Side-chain changes in a nanobody against a bacterial DUF4242 protein

The target is a bacterial DUF4242 domain-containing protein, or possibly one domain of it: MHRYMVVRTFPAGALAGLDAAGKKAVNKCNSTHNVKWVYSYANADKTKTFCIYEGPNEQAIRDAAASNKIPVDDIIEIPVVLKPK

The starting binder is a nanobody of 125 residues: EVQLLESGGGLVQPGGSLRLSCAASGRTSSIDAMGWFRQAPGKGREFVATIGWSDGKTYYGDSVKGRFTISRDNSKNTAYLQMNSLRAEDTAVYYCAALENSPHGTFFFFPMDYWGQGTQVTVSS

All structures and effects on binding described here are computed, not measured. Numbering runs sequentially along each chain and follows no antibody scheme.

The binder sits mainly against the target's loops. Its framework residue Phe37 meets target Pro11, while its Arg45 and Phe47 hydrogen-bond, backbone to backbone, with target Ala12. Tyr59, in the binder's CDR2 loop, rests on target Gly17. The long CDR3 loop supplies the rest, reaching target Phe10, Pro11 and Leu18, the helical residues Ala25, Val26 and Asn68, and the loop from Lys69 to Pro71. Each mutant is made from, and compared with, the best design so far, called the template.

1. H104F+P111V alters binder His104, which touches target Ala25 and Val26 and hydrogen-bonds to Asn68, and binder Pro111, which lies against target Ile70 and Pro71. If these changes are engineered in, the target is predicted to find the binder a looser partner. Phe104 adds target Cys29 and Val111 adds target Lys69, but the hydrogen bond is gone. Losing that bond, or proline's rigidity, may outweigh the extra packing.

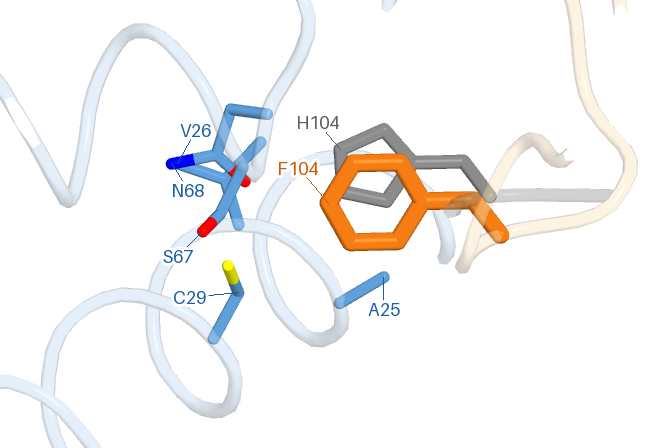
H104F beside target Ala25, Val26, Cys29 and Asn68, with the old side chain gray, the new one orange and target residues blue. The close-ups each come from a single predicted structure, whose polar contacts are dashed; only those that persist from model to model count as bonds in the text.

2. S102A+F107V changes binder Ser102, which has no lasting target contact, and Phe107, which only grazes target Gly17 and Leu18. Predicted binding improves, and this mutant becomes the template. Ala102 still makes no steady contact, but Val107 settles against target Leu18 and Gly22, and binder His104 reaches target Cys29. Compact valine probably fits here better than a ring, although neither change is tested alone.

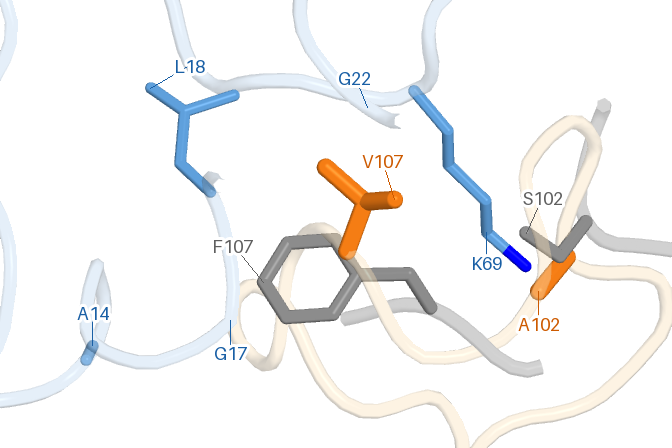
S102A+F107V with target Ala14, Gly17, Leu18, Gly22 and Lys69.

3. V107P+P111N replaces binder Val107, on target Leu18 and Gly22, and Pro111, which in this template touches target Ile70. With these changes, the binder is expected to grip far worse. Pro107 trades target Leu18 for Val26, and Asn111 spans target Lys69 to Pro71. Binder His104 loses target Ala25, Cys29 and its bond to Asn68, suggesting that relocating a proline distorts CDR3.

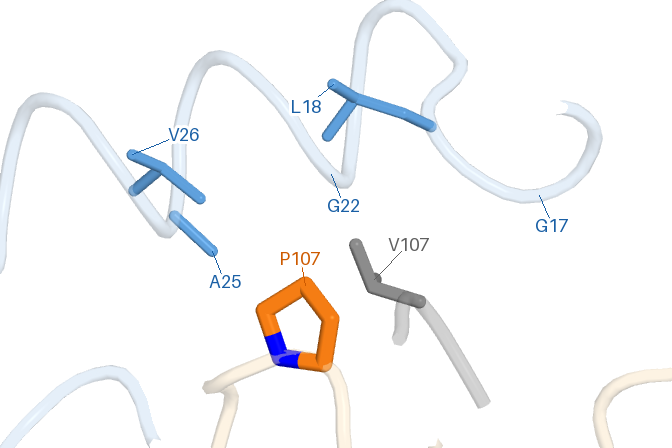
V107P among target Gly17, Leu18, Gly22, Ala25 and Val26.

4. H104S+F109T changes binder His104, against the target's helices, and Phe109, which covers target Ala14, Ala16 and Gly17. The modelled grip loosens greatly. No reliable bound arrangement emerges, so new contacts cannot be read. Both changes swap a ring for a small hydroxyl-bearing side chain, which plausibly covers too little surface.

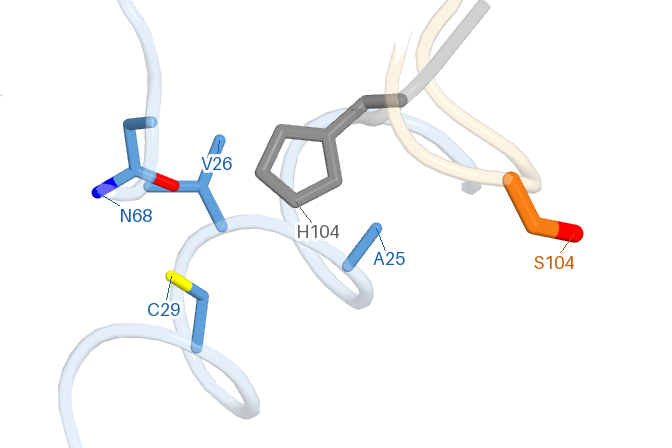
H104S laid onto the template's pose, near target Ala25, Val26, Cys29 and Asn68.

5. N101Q+F108R alters binder Asn101, which brushes target Lys69, and Phe108, which in the template nestles among target Leu15, Leu18, Val26 and Ile70. The target is predicted to find this mutant a much looser partner. Its placement is uncertain, but a likely cost is putting arginine's charge among hydrocarbon side chains that cannot compensate for lost water.

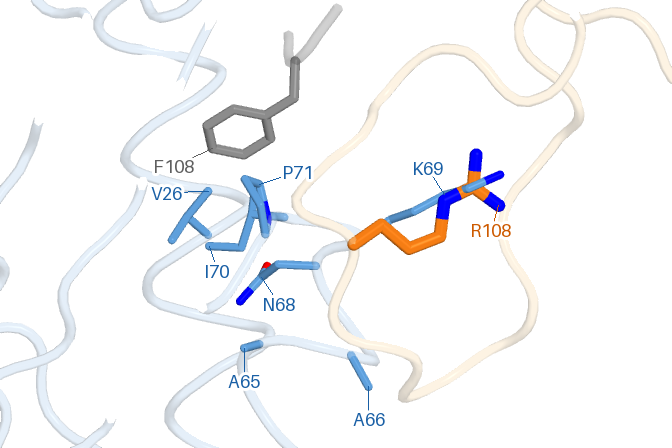
F108R overlaid on the template's pose, with target Val26, Asn68, Lys69 and Ile70.

6. F108E+F109Y replaces the binder's Phe108, in that hydrophobic cluster, and Phe109, over target Ala14, Ala16 and Gly17. Computed binding deteriorates sharply, and no dependable structure results. Glutamate presumably suits the cluster as poorly as arginine does. The effect of tyrosine's added hydroxyl cannot be separated out.

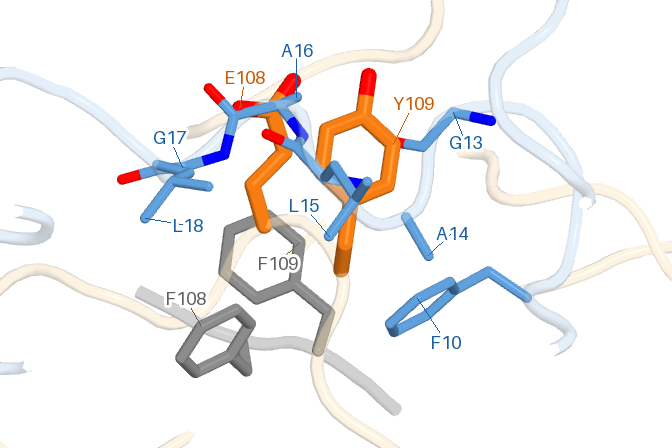
F108E+F109Y laid onto the template's pose, with target Phe10 and Gly13 through Leu18.

7. K57H+P111Q changes the binder's CDR2 residue Lys57, in marginal contact with target Asp19, and Pro111, on target Ile70. With this pair, the binder is predicted to grip worse. His57 has no steady partner, while Gln111 touches target Pro71 and forms a backbone hydrogen bond with target Lys69. Binder Phe110 gains target Ile70 but leaves Pro11, so proline may help position its neighbour.

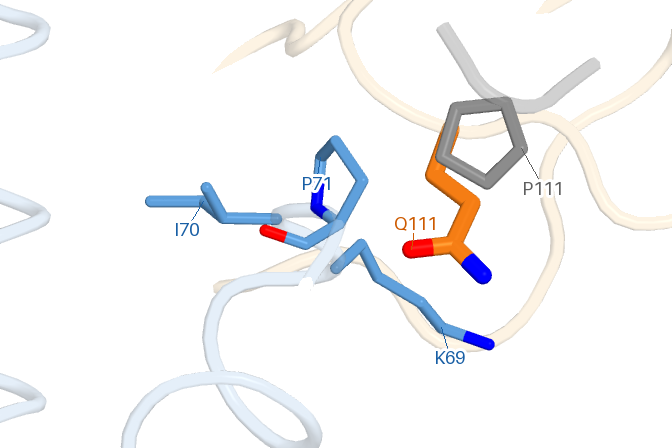
P111Q next to target Lys69, Ile70 and Pro71.

8. V107P+P111G replaces binder Val107, against target Leu18 and Gly22, and Pro111, against target Ile70. The predicted grip loosens greatly. Pro107 keeps only target Gly22, and Gly111 merely skims target Lys69. Binder Phe108 loses target Leu15 and Val26, which binder Phe110 picks up. Stiffening one position while freeing another seems to rearrange the rings between them.

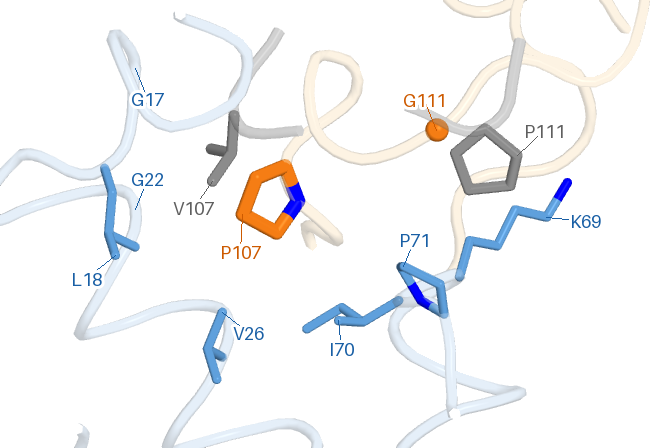
V107P+P111G with target Leu18, Gly22, Val26 and Lys69 through Pro71.

9. L99Y+F109Q alters binder Leu99, which leans on target Lys69, and Phe109, on target Ala14, Ala16 and Gly17. The target is expected to find this a far looser partner, and the complex cannot be modelled with confidence. Polar glutamine may be a poor cover for the target's alanines, and tyrosine's bulk could also contribute.

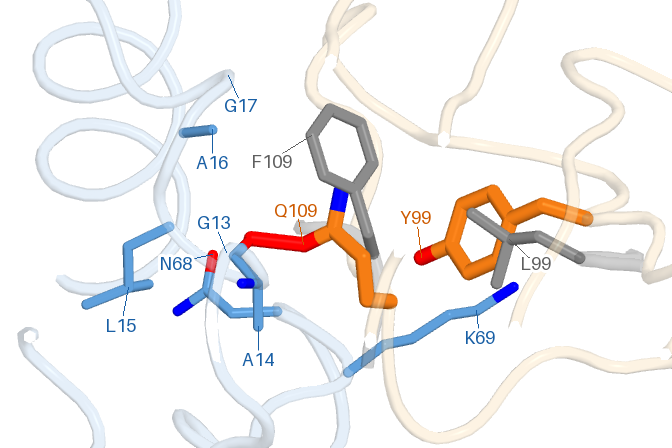
L99Y+F109Q with target Gly13 through Gly17, Asn68 and Lys69.

10. P111Y+D113Q changes binder Pro111, on target Ile70, and Asp113, which forms a salt bridge with target Lys69. Predicted binding deteriorates severely. Tyr111 meets target Pro71, while neutral Gln113 hardly reaches the lysine. The whole binder shifts, separating its Phe47 from target Ala14 and its Tyr59 from target Gly17. Both the missing charge pair and the bulkier ring are plausible causes.

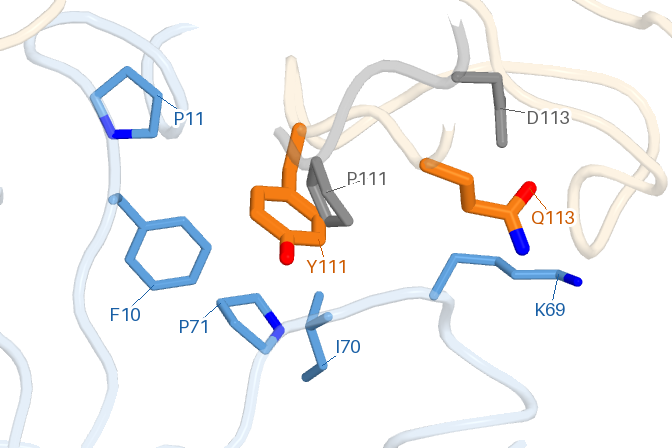
P111Y+D113Q near target Phe10, Pro11 and Lys69 through Pro71.

11. T106Y+F110M replaces binder Thr106, which grazes target Gly17, and Phe110, which presses against target Phe10 and Pro11. With these changes, the binder is computed to grip far worse, and its position is unresolved. Aromatic rings pack well against proline and other rings, and flexible methionine may be no substitute, though Tyr106 could share the blame.

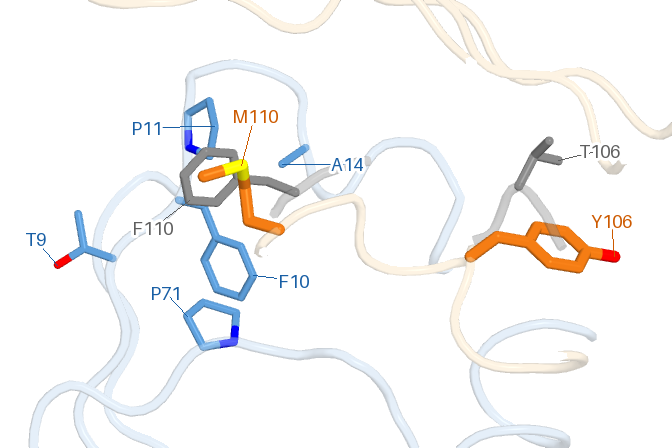
T106Y+F110M with target Thr9, Phe10, Pro11, Ala14 and Pro71.

12. F109L+F110L changes the binder's adjacent rings, the first over target Ala14, Ala16 and Gly17, the second on target Phe10 and Pro11. The modelled grip loosens drastically, leaving no trustworthy contacts to inspect. Since leucine is also hydrophobic, ring size or shape probably matters at one or both positions.

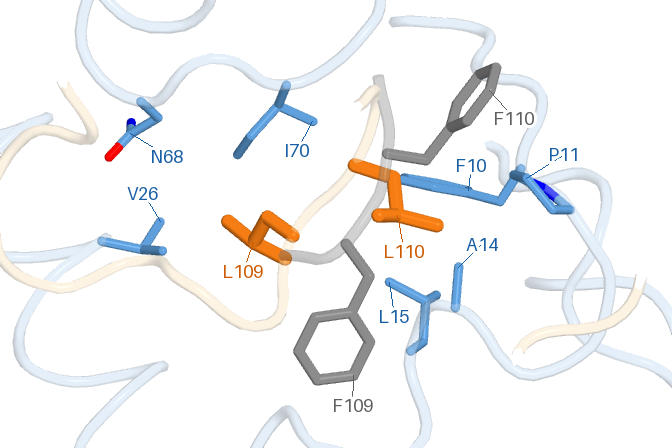
F109L+F110L with target Phe10, Pro11, Ala14, Leu15 and Ile70.

13. T106G+F109V shortens binder Thr106, at the edge of target Gly17, and Phe109, across target Ala14, Ala16 and Gly17. The target is predicted to find this mutant a much looser partner. Val109 retains only target Ala14. Binder Phe47 and Tyr59 gain target Ala16, and binder Lys57 forms a salt bridge with target Asp19, but these apparently cannot offset the lost ring or glycine's flexibility.

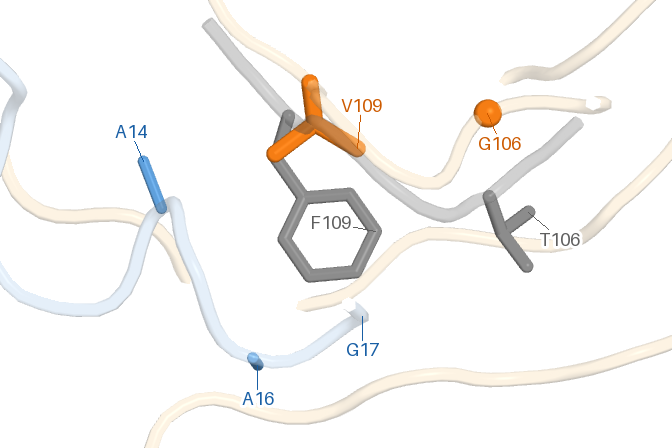
T106G+F109V beside target Ala14, Ala16 and Gly17.

14. E100Q+F108R alters binder Glu100, whose backbone hydrogen-bonds to target Lys69, and Phe108, among target Leu15, Leu18, Val26 and Ile70. Computed binding deteriorates steeply, with no credible placement. Glutamine could in principle keep a backbone bond, so suspicion again falls on the charge at binder position 108.

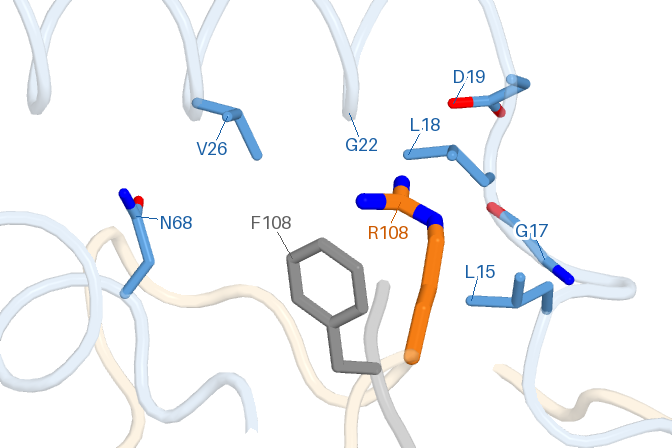
F108R with target Leu15, Leu18, Asp19, Gly22 and Val26.

15. F108N+P111T replaces the same binder Phe108, in the hydrophobic cluster, and Pro111, on target Ile70. With this pair, the binder is expected to grip worse. Asn108 leaves the cluster and hydrogen-bonds to the backbone of target Ala14, while Thr111 bonds backbone to backbone with target Lys69. Binder Val107 loses target Leu18 and Gly22. The new polar bonds may only partly repay the lost packing.

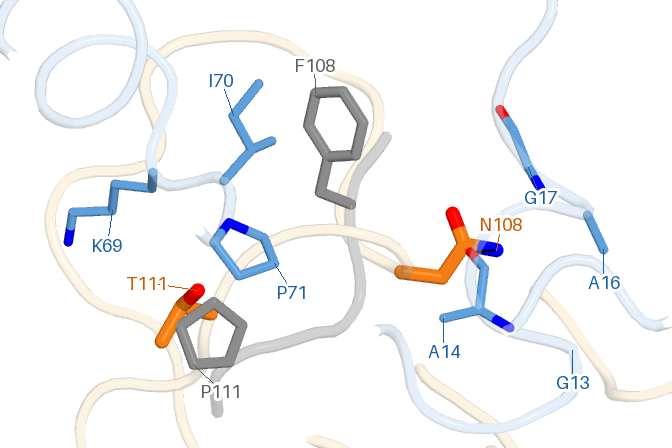
F108N+P111T with target Gly13, Ala14, Ala16 and Lys69 through Pro71.

16. T106Q+F110Q puts glutamine in place of binder Thr106, lightly touching target Gly17, and Phe110, on target Phe10 and Pro11. The predicted grip loosens greatly, and the binding geometry is uncertain. An amide probably matches that nonpolar patch poorly, although the change at position 106 may contribute.

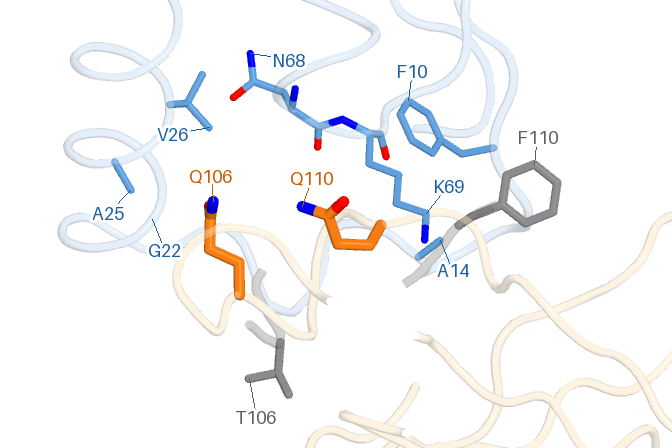
T106Q+F110Q laid onto the template's pose, with target Phe10, Ala14, Gly22, Val26 and Asn68.

17. Y59I+N101D changes binder Tyr59, on target Gly17, and Asn101, which brushes target Lys69. The target is predicted to find this mutant a tighter partner, and it becomes the template. Ile59 covers target Ala16 and Gly17 as binder Phe109 withdraws from them. Binder Lys57 forms a salt bridge with target Asp19, and binder His104 leaves target Cys29. Asp101 still scarcely touches target Lys69 but may attract it electrostatically. That attraction, a better CDR2 fit, or both could explain the gain.

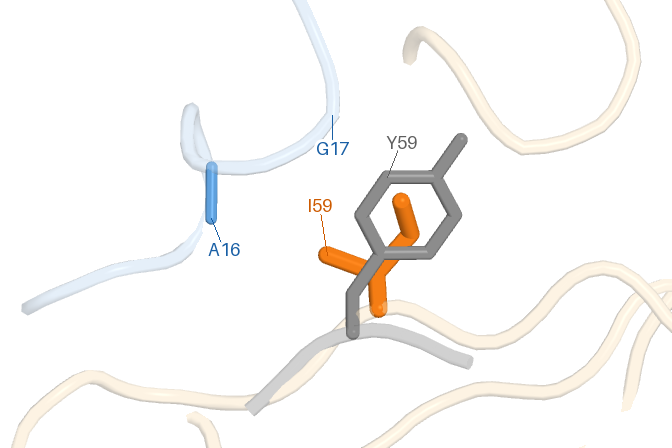
Y59I beside target Ala16 and Gly17.

18. L99Y+P111T alters binder Leu99, on target Lys69, and Pro111, which in the new template rests on target Pro71. Predicted binding deteriorates sharply. Both new side chains keep those partners, but binder Val107 loses target Leu18 and Gly22, and binder Phe108 loses target Leu15. The damage seems to travel along CDR3, perhaps through a change in loop shape.

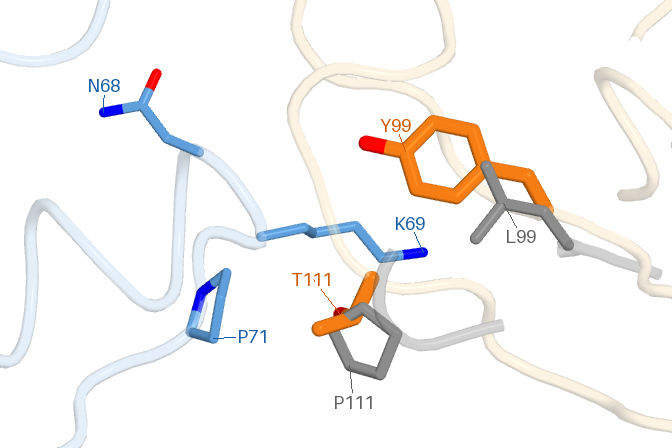
L99Y+P111T with target Asn68, Lys69 and Pro71.

The best design is mutant 17, which carries Y59I+N101D+S102A+F107V and is predicted to bind far better than the starting nanobody, with a confidently modelled interface: EVQLLESGGGLVQPGGSLRLSCAASGRTSSIDAMGWFRQAPGKGREFVATIGWSDGKTIYGDSVKGRFTISRDNSKNTAYLQMNSLRAEDTAVYYCAALEDAPHGTVFFFPMDYWGQGTQVTVSS

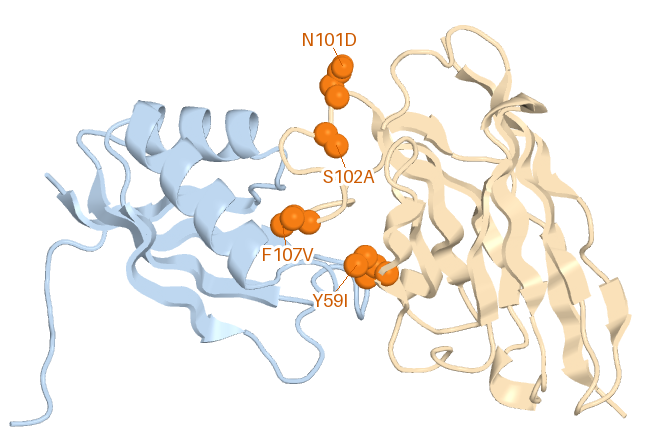
The whole final complex, with the target pale blue, the binder pale orange and the side chains that differ from the start as orange spheres.

For this target, the predictions favor a CDR3 that presents rings to a largely nonpolar surface. Binder Phe108 sits among target Leu15, Leu18, Val26 and Ile70, binder Phe109 covers target Ala14, and binder Phe110 meets target Phe10 and Pro11. The binder's His104 combines packing with a hydrogen bond to target Asn68, and its Pro111 probably holds the loop in shape. At binder positions 59 and 107, the favored designs instead use branched aliphatic side chains against target Ala16 to Leu18 and Gly22.

Around this core, the predictions favor complementary charges, with binder Asp113 facing target Lys69 and binder Lys57 facing target Asp19, alongside the framework's backbone bonds to target Ala12. They disfavor charged or polar residues at binder position 108 and replacement of its His104, Phe109, Phe110 or Pro111, even when new contacts appear. Because every mutant carries paired changes, each of these single-position preferences remains an inference.